Exploring a minibinder for a Penicillium peptidylprolyl isomerase

The target is a peptidylprolyl isomerase from Penicillium, a type of enzyme that helps peptide bonds preceding proline switch between cis and trans. The site in question is a pocket lined with aromatic side chains and bordered by loops.

The target sequence, which may be one domain of the full protein: MGVQRKIITRGSGGMPAIGDKISIHYTGWLYDAKKANKGFQGKQFDSSRTPGRGPLNVQIGVGQVIKGWDEAVQEMSLGEKSMLTITPDYAYGDKAVGKIPAGSTLIFEVELLKINDKSK

The starting binder, a helical miniprotein of 67 residues: DVKAKDVSRDDFKKLIKELRKALKAGDAAAIRKKLSPFRKSTFEELVNKYPDDISPMEYPTFASFIN

Predicted starting complex, target first:
Amino acid sequence: MGVQRKIITRGSGGMPAIGDKISIHYTGWLYDAKKANKGFQGKQFDSSRTPGRGPLNVQIGVGQVIKGWDEAVQEMSLGEKSMLTITPDYAYGDKAVGKIPAGSTLIFEVELLKINDKSK
Amino acid sequence: DVKAKDVSRDDFKKLIKELRKALKAGDAAAIRKKLSPFRKSTFEELVNKYPDDISPMEYPTFASFIN
């Protein structure tokens, strides 16, 4: 439980190690059980692809992102695009954060664009 | 320590724009310096006070630079 990953597009490079610098594009939705035919994608709460934004640049595995990302992205290969389903305990828990209600399960589409100096 | 009640929306917008620029540049020292007046709880409060000015994924990233 915690985080489930479904690959949309396979990557071809290596995987990030703890502490690696990565660049990720993402879009996030609240989980909506009524949207099974849309991959349970409810209301969109965030996207790095919004005009004026760019990829999120972080170190992976060191708590700079939610736990579900820290765990799942280390299993992704460079260039991979995947859907992540993340339970609250691997996301924001019982705290509300901006547009995300307390206790929310989240759906993310993530694309791993760069690991350290290597780009897809 | 800065209190959330003392941070206007314009102050917060400016802070977030500066943090985004520093993050894009990979300048962790600049991020830590700009966030040094804040406790994590204060930053969380501001994120919820001004939800249209920061994304939820940016919150844990920036918060990770606060002691």

The target's pocket includes Tyr26, Phe45, Trp69, Tyr92 and Phe108. Around it lie Asp46 and Arg53, a strand from Leu56 to Val58, a loop from Gly63 to Ile66, and another from Lys95 to Ile100. The binder meets this surface mainly with its fourth helix.

All structures and changes in binding described here come from computation, not from measurement. Each mutant is compared with the parent sequence, meaning the best design up to that point.

The first mutant is S36A, in the binder's second helix, where Ser36 has no lasting contact with the target. The prediction for S36A: essentially no change in binding. Alanine does not engage the target either, which probably explains the indifference, although binder Met57 loses a backbone hydrogen bond to target Asp46. The parent sequence keeps its serine.

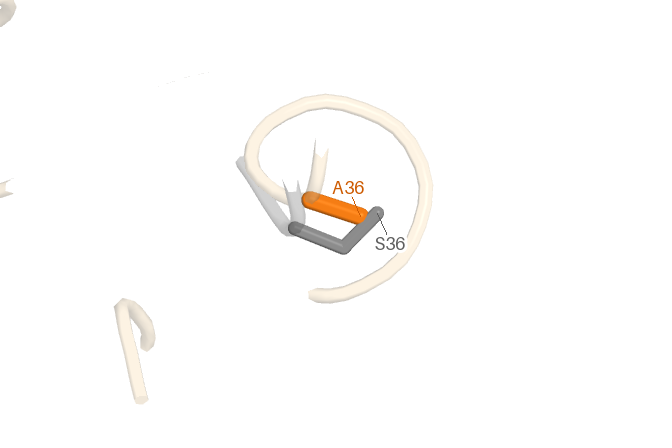
S36A, with the old side chain in gray and the new one in orange; target residues, blue in the close-ups, are too distant to appear here. In every panel, a dashed line is a polar contact in that particular model; a bond that most other predictions lack is treated as absent in the text.

F65W enlarges Phe65, a fourth-helix residue that rests against the target's Gln64. The F65W variant shows poorer predicted binding. Tryptophan lies against the same glutamine and finds no additional partner, so the contacts offer no clear reason for the drop. Phe65 stays.

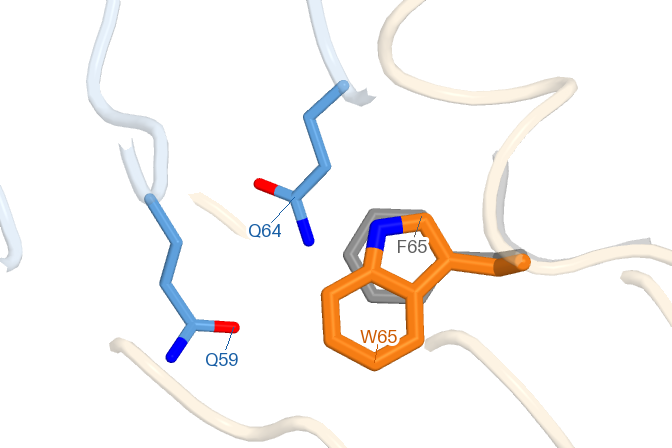
F65W beside target residues Gln59 and Gln64.

E44D shortens Glu44 in the third helix, which both leans on the target's Lys95 and forms a salt bridge with it. Following E44D, the modelled complex shows impaired binding. Aspartate keeps the salt bridge but gives up the packing, and binder Ser55 loses its hydrogen bond to target Tyr26. Holding the charge pair with a shorter side chain may pull the binder out of position. The substitution is dropped.

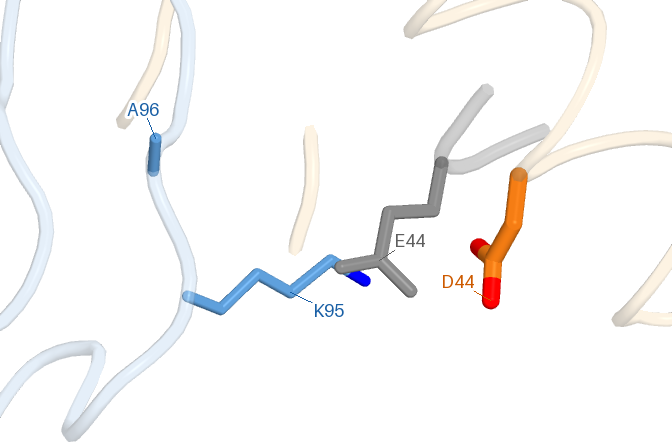
E44D with the target's Lys95 and Ala96.

M57V alters the fourth-helix residue that reaches into the pocket. Met57 touches the target's Tyr26, Val65, Ile66, Trp69 and Phe108, and its backbone hydrogen-bonds to Asp46. The computed result for M57V: a better binder. Valine keeps the aromatic contacts, lets go of Val65 and Ile66, and makes its backbone hydrogen bond to target Tyr92 instead. Binder Pro56 now also presses against Tyr92, and binder Arg20 against target Arg53. A compact hydrophobic side chain may let the helix settle more snugly than a long, flexible one does. M57V joins the parent sequence.

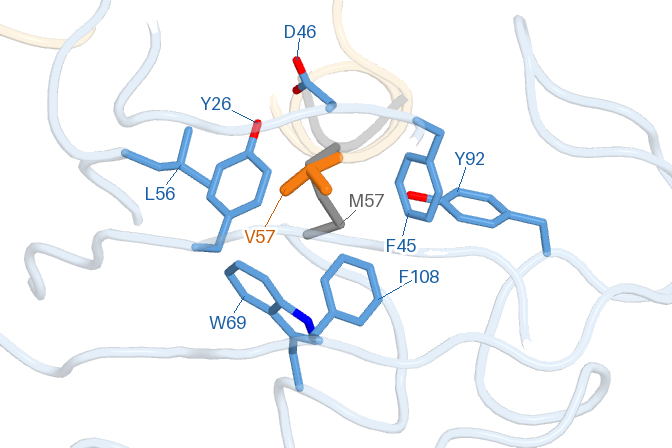
M57V among target residues Tyr26, Phe45, Asp46, Trp69, Tyr92 and Phe108.

Next door, E58R reverses the charge of Glu58, which forms a salt bridge with the target's Arg53. The E58R variant is predicted to bind less well. The new arginine lies against target Leu56 and hydrogen-bonds to the backbone of Asn57, but the salt bridge is gone, and binder Arg20 also parts from Arg53. The new contacts apparently cannot replace an acid facing that positive charge, and Glu58 is retained.

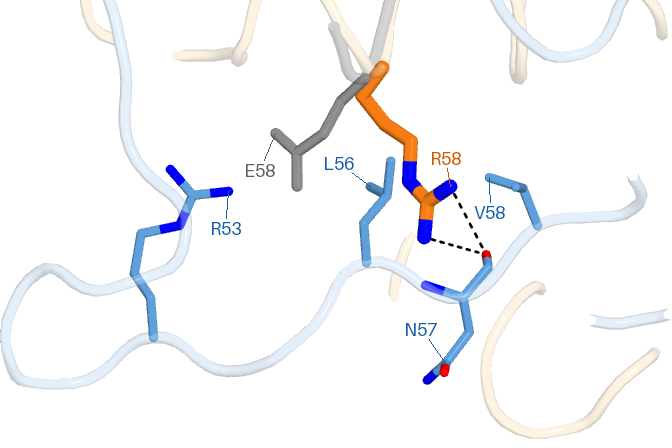
E58R with the target's Arg53, Leu56, Asn57 and Val58.

V47A trims Val47 in the third helix, which only grazes the target's Val97 and Gly98. Following V47A, computed binding is about the same. Alanine has no consistent target contact, and target Tyr92 loses its packing with binder Pro56 and its hydrogen bond to the Val57 backbone. Val47 seems to contribute little, but with nothing gained, the parent sequence stands.

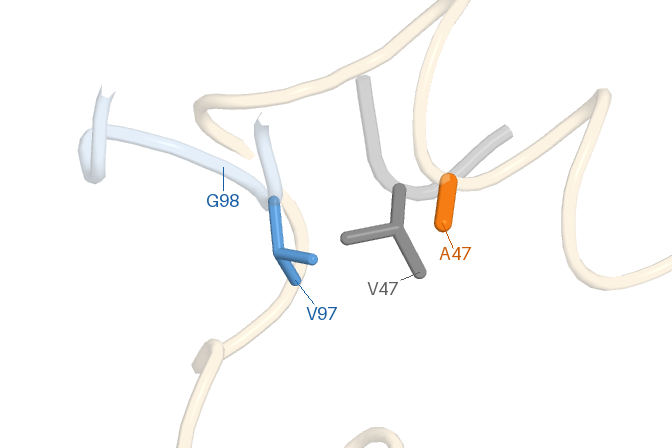
V47A near target residues Val97 and Gly98.

Y59F removes the hydroxyl from Tyr59, a fourth-helix residue that sits against the target's Val97. For Y59F, the expectation is no real change in binding. Phenylalanine touches Val97 too, suggesting that the hydroxyl is dispensable, though binder Pro56 slips off target Tyr92. The substitution is not carried forward.

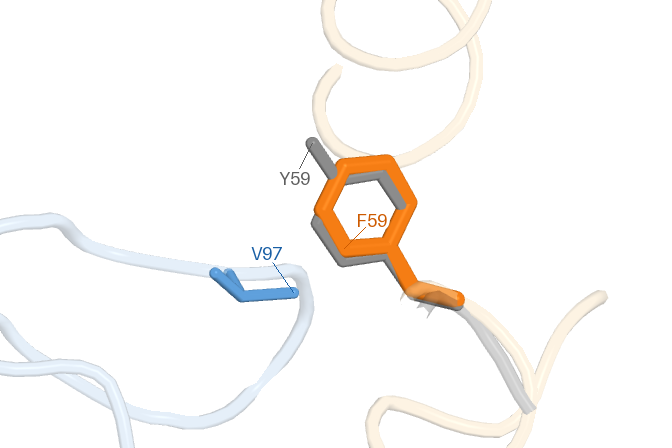
Y59F next to the target's Val97.

E44A removes the acid from Glu44, which in the current parent sequence just brushes the target's Lys95. The E44A variant shows roughly unchanged binding in the model. Alanine makes no stable contact with the target, and so marginal an interaction probably leaves little to lose. Taking the charge away is thus tolerated better than shortening its reach. Glu44 remains.

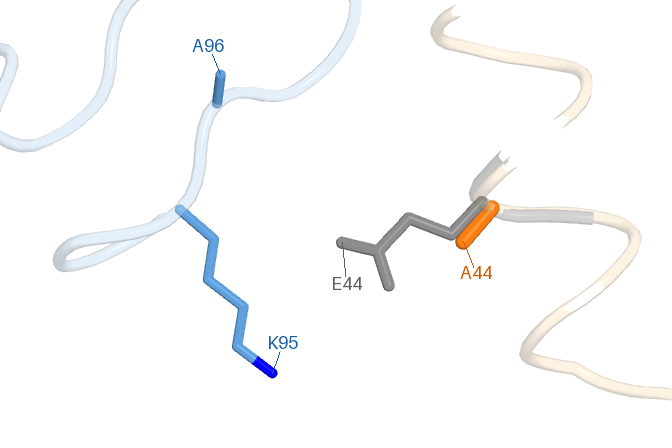
E44A alongside target residues Lys95 and Ala96.

T61I puts a purely hydrophobic side chain in place of Thr61 in the fourth helix. The threonine touches the target's Val58 and hydrogen-bonds to the backbone of Gln64 through both its own backbone and its hydroxyl. Following T61I, the complex shows weaker predicted binding. Isoleucine keeps the backbone pairing and spreads across target Leu56, Val58, Gln64 and Val65, but it has no hydroxyl to offer. Binder Val57, Pro60 and Ser64 lose contacts as well. The extra bulk likely disturbs the helix while sacrificing a well-placed hydrogen bond, and Thr61 is kept.

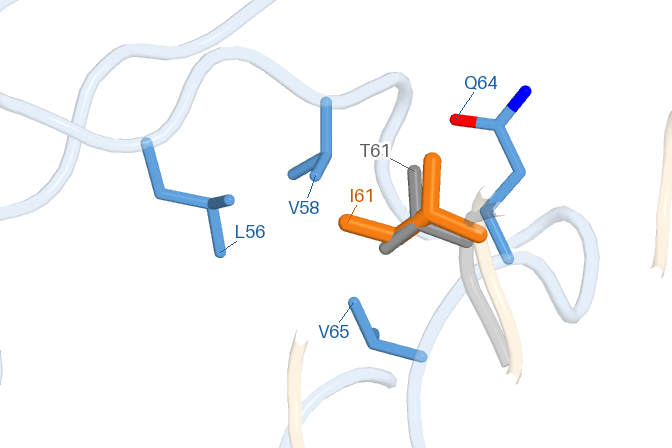
T61I with target residues Leu56, Val58, Gln64 and Val65.

P51W replaces Pro51, which lies in the loop before the fourth helix and rests on the target's Gly98. The prediction for P51W: a much worse binder. Tryptophan still meets Gly98, but binder Pro56 loses target Phe45, and binder Val57 loses its hydrogen bond to target Tyr92. Trading a small, rigid residue for a large ring plausibly changes how the following helix enters the pocket. The proline stays.

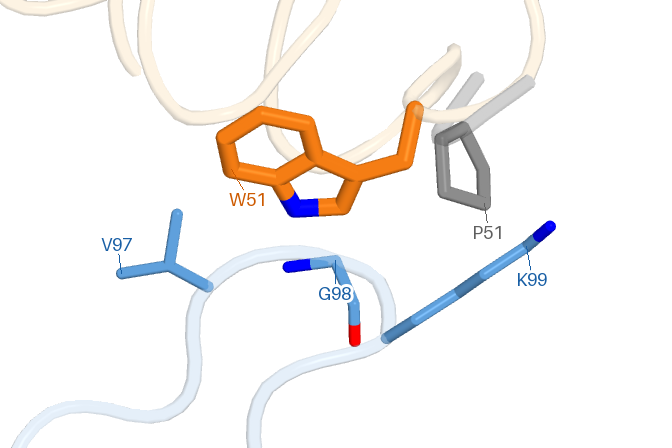
P51W beside the target's Val97, Gly98 and Lys99.

In the same loop, S55G deletes the side chain of Ser55, which hydrogen-bonds to the target's Tyr26 and Asp46 and nestles against the latter. The S55G variant shows better computed binding. Glycine makes only glancing contact with Asp46, and nothing new appears elsewhere, so the contacts do not explain the gain. Extra room or backbone freedom at the pocket entrance is one possibility. The parent sequence now carries S55G and M57V.

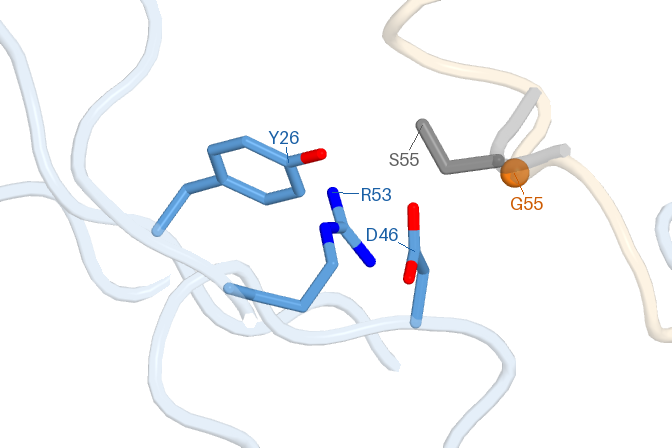
S55G with target residues Tyr26, Asp46 and Arg53.

P56R changes the start of the fourth helix, where Pro56 fits against the target's Phe45, Asp46, Tyr92 and Ile100 and makes a backbone hydrogen bond to Tyr92. Following P56R, modelled binding is severely impaired. Arginine touches target Phe45, Val97 and Ile100, and its backbone bonds to both Asp46 and Tyr92. However, binder Val57 loses its own bond to Tyr92, and binder Arg20 no longer packs against target Arg53. This largely nonpolar patch probably suits a compact ring far better than a long, charged chain. Pro56 is retained.

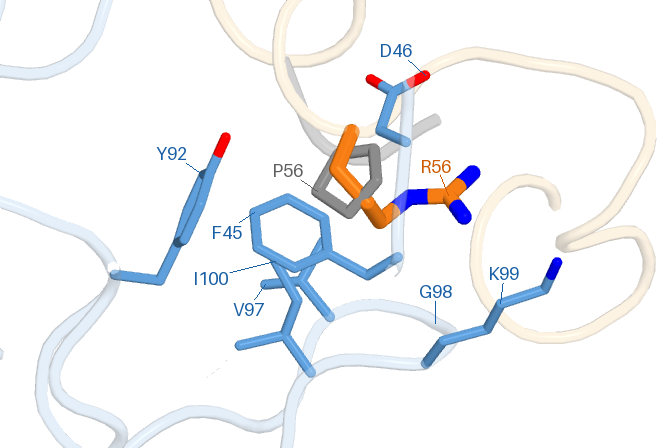
P56R among the target's Phe45, Asp46, Tyr92, Val97 and Ile100.

Over in the first helix, L23I swaps Leu23 for its isomer. The leucine lightly touches the target's Leu56 and Asn57. The computed result for L23I: a far worse binder. Isoleucine settles against Asn57, while binder Val57 loses its hydrogen bond to target Tyr92. These changes hardly account for so large a drop, though branching close to the backbone may sit poorly in this helix. The mutant is set aside.

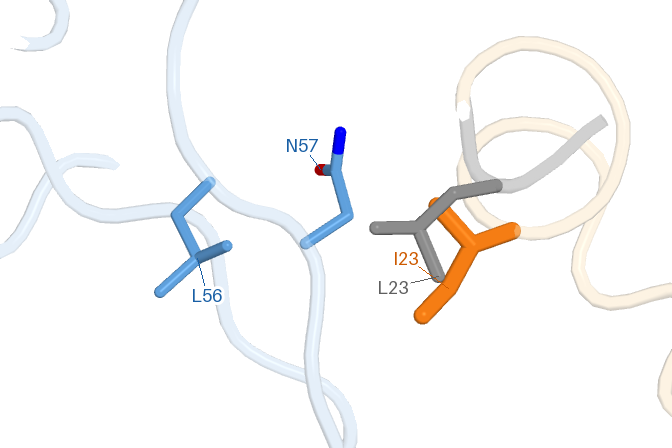
L23I near target residues Leu56 and Asn57.

V57E puts a charge in place of Val57, which contacts the target's Tyr26, Trp69 and Phe108 and bonds to Tyr92 through its backbone. The V57E variant is expected to bind more poorly. Glutamate touches Tyr26, Tyr92 and Phe108 and hydrogen-bonds to Tyr92, but the Trp69 contact disappears, as does the packing of binder Pro56 against Tyr92. Burying an acid among aromatic rings likely costs more in lost hydration than a hydrogen bond repays. Val57 stays.

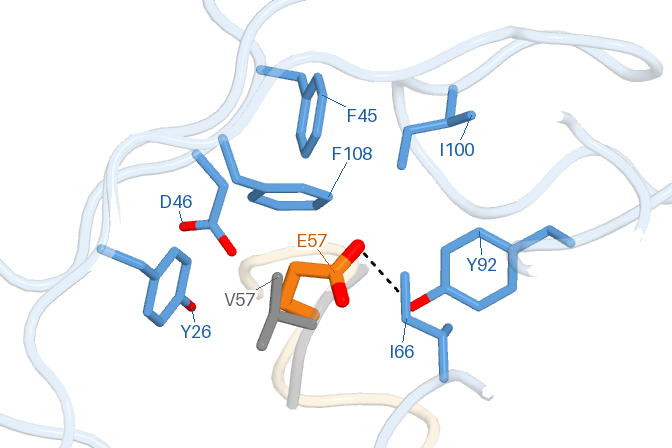
V57E surrounded by target residues including Tyr26, Phe45, Ile66, Tyr92 and Phe108.

P60K replaces Pro60, which sits within the fourth helix against the target's Val65 and Tyr92. Following P60K, the complex shows improved predicted binding. Lysine lies along target Val65 and Ile66, while binder Pro56 gains contact with target Val97 and binder Phe65 with target Gln64. No salt bridge appears, so the benefit may come from lysine's hydrocarbon stem, or from relieving the helix of an internal proline. P60K joins S55G and M57V in the parent sequence.

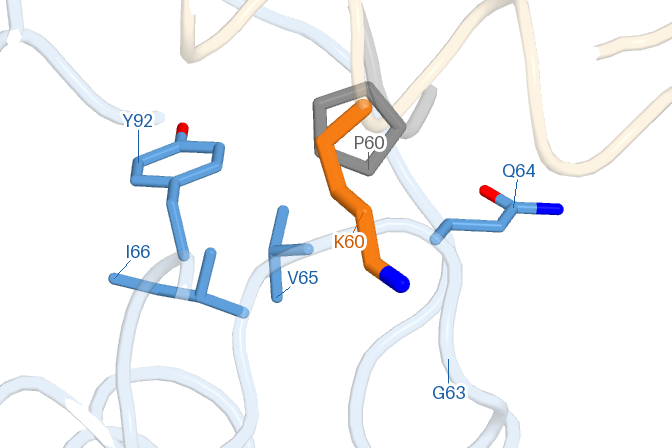
P60K with the target's Gly63, Gln64, Val65, Ile66 and Tyr92.

L23E introduces an acid at Leu23, which now rests against the target's Asn57. The prediction for L23E: no appreciable change in binding. Glutamate touches target Leu56 and Asn57 and hydrogen-bonds to both the backbone and side chain of Asn57. These bonds may simply replace ones to water, for little net gain. The parent sequence keeps leucine.

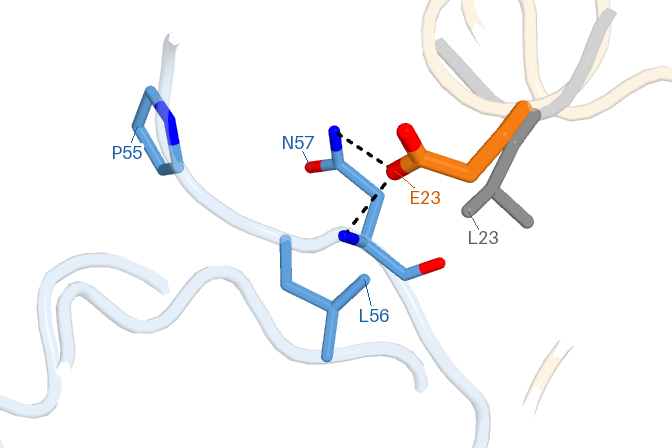
L23E beside target residues Pro55, Leu56 and Asn57.

E44A comes up again, this time in a parent sequence where Glu44 forms a salt bridge with the target's Lys95. The E44A variant shows essentially unchanged computed binding. Alanine loses the bridge and makes no lasting contact in its place, suggesting that this charge pair at the rim is worth little. The substitution is not adopted.

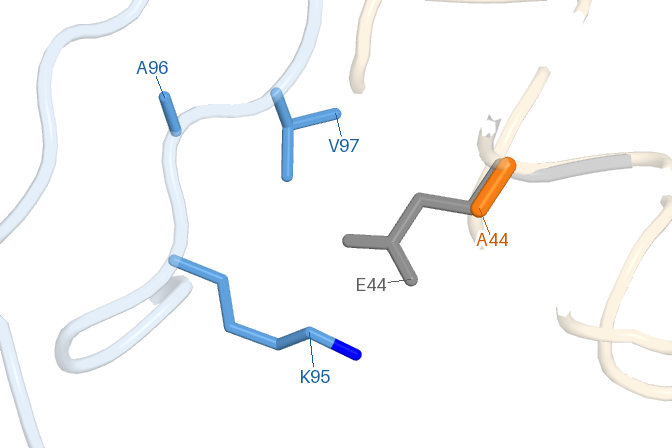
E44A with the target's Lys95, Ala96 and Val97.

Y59A removes the whole ring of Tyr59, which still leans on the target's Val97. Following Y59A, modelled binding stays about level. Alanine no longer holds any contact with the target. Together with Y59F, this implies that neither the hydroxyl nor the ring adds much, and the parent sequence is left as it is.

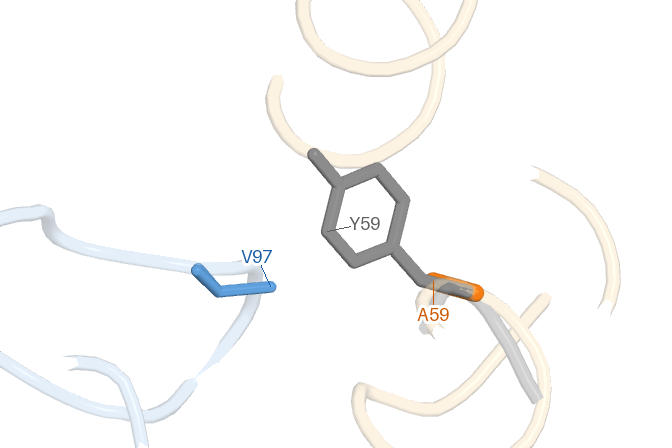
Y59A alongside target residue Val97.

The best design overall carries S55G, M57V and P60K, and it is predicted to bind far better than the starting binder, with a confidently modelled interface.

Its sequence: DVKAKDVSRDDFKKLIKELRKALKAGDAAAIRKKLSPFRKSTFEELVNKYPDDIGPVEYKTFASFIN

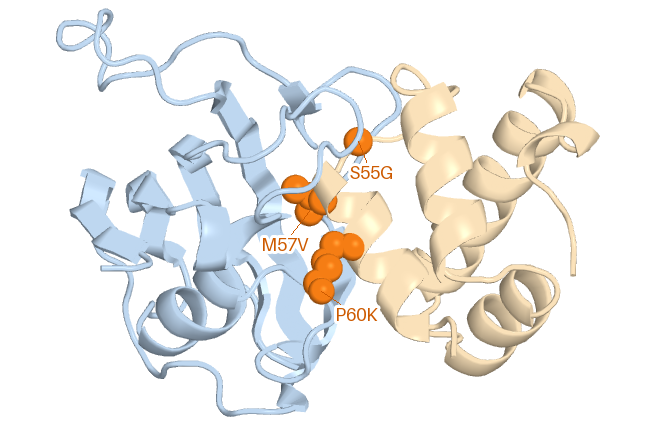
The final complex, with the target in pale blue, the binder in pale orange, and the side chains that differ from the start as orange spheres.

For this target, the predictions favor a binder that brings compact, nonpolar residues to the aromatic pocket. Binder Pro56 covers the target's Phe45, Tyr92, Val97 and Ile100, while binder Val57 meets Tyr26, Trp69 and Phe108, and both offer backbone hydrogen bonds to Tyr92. Around this core, they favor glycine at binder position 55, an acid at 58 facing target Arg53, lysine over proline at 60 beside target Val65 and Ile66, and threonine at 61 to hydrogen-bond with the backbone of target Gln64.

Binder positions 36, 44, 47 and 59 each accept alanine with little predicted effect, and position 23 accepts glutamate. The predictions argue against arginine at 56 or 58, an acid at 57, isoleucine at 23 or 61, tryptophan at 51 or 65, and aspartate at 44, with the heaviest penalties for P51W, P56R and L23I. Overall, they appear to reward a good fit of the fourth helix in the pocket more than added bulk or extra contacts around it.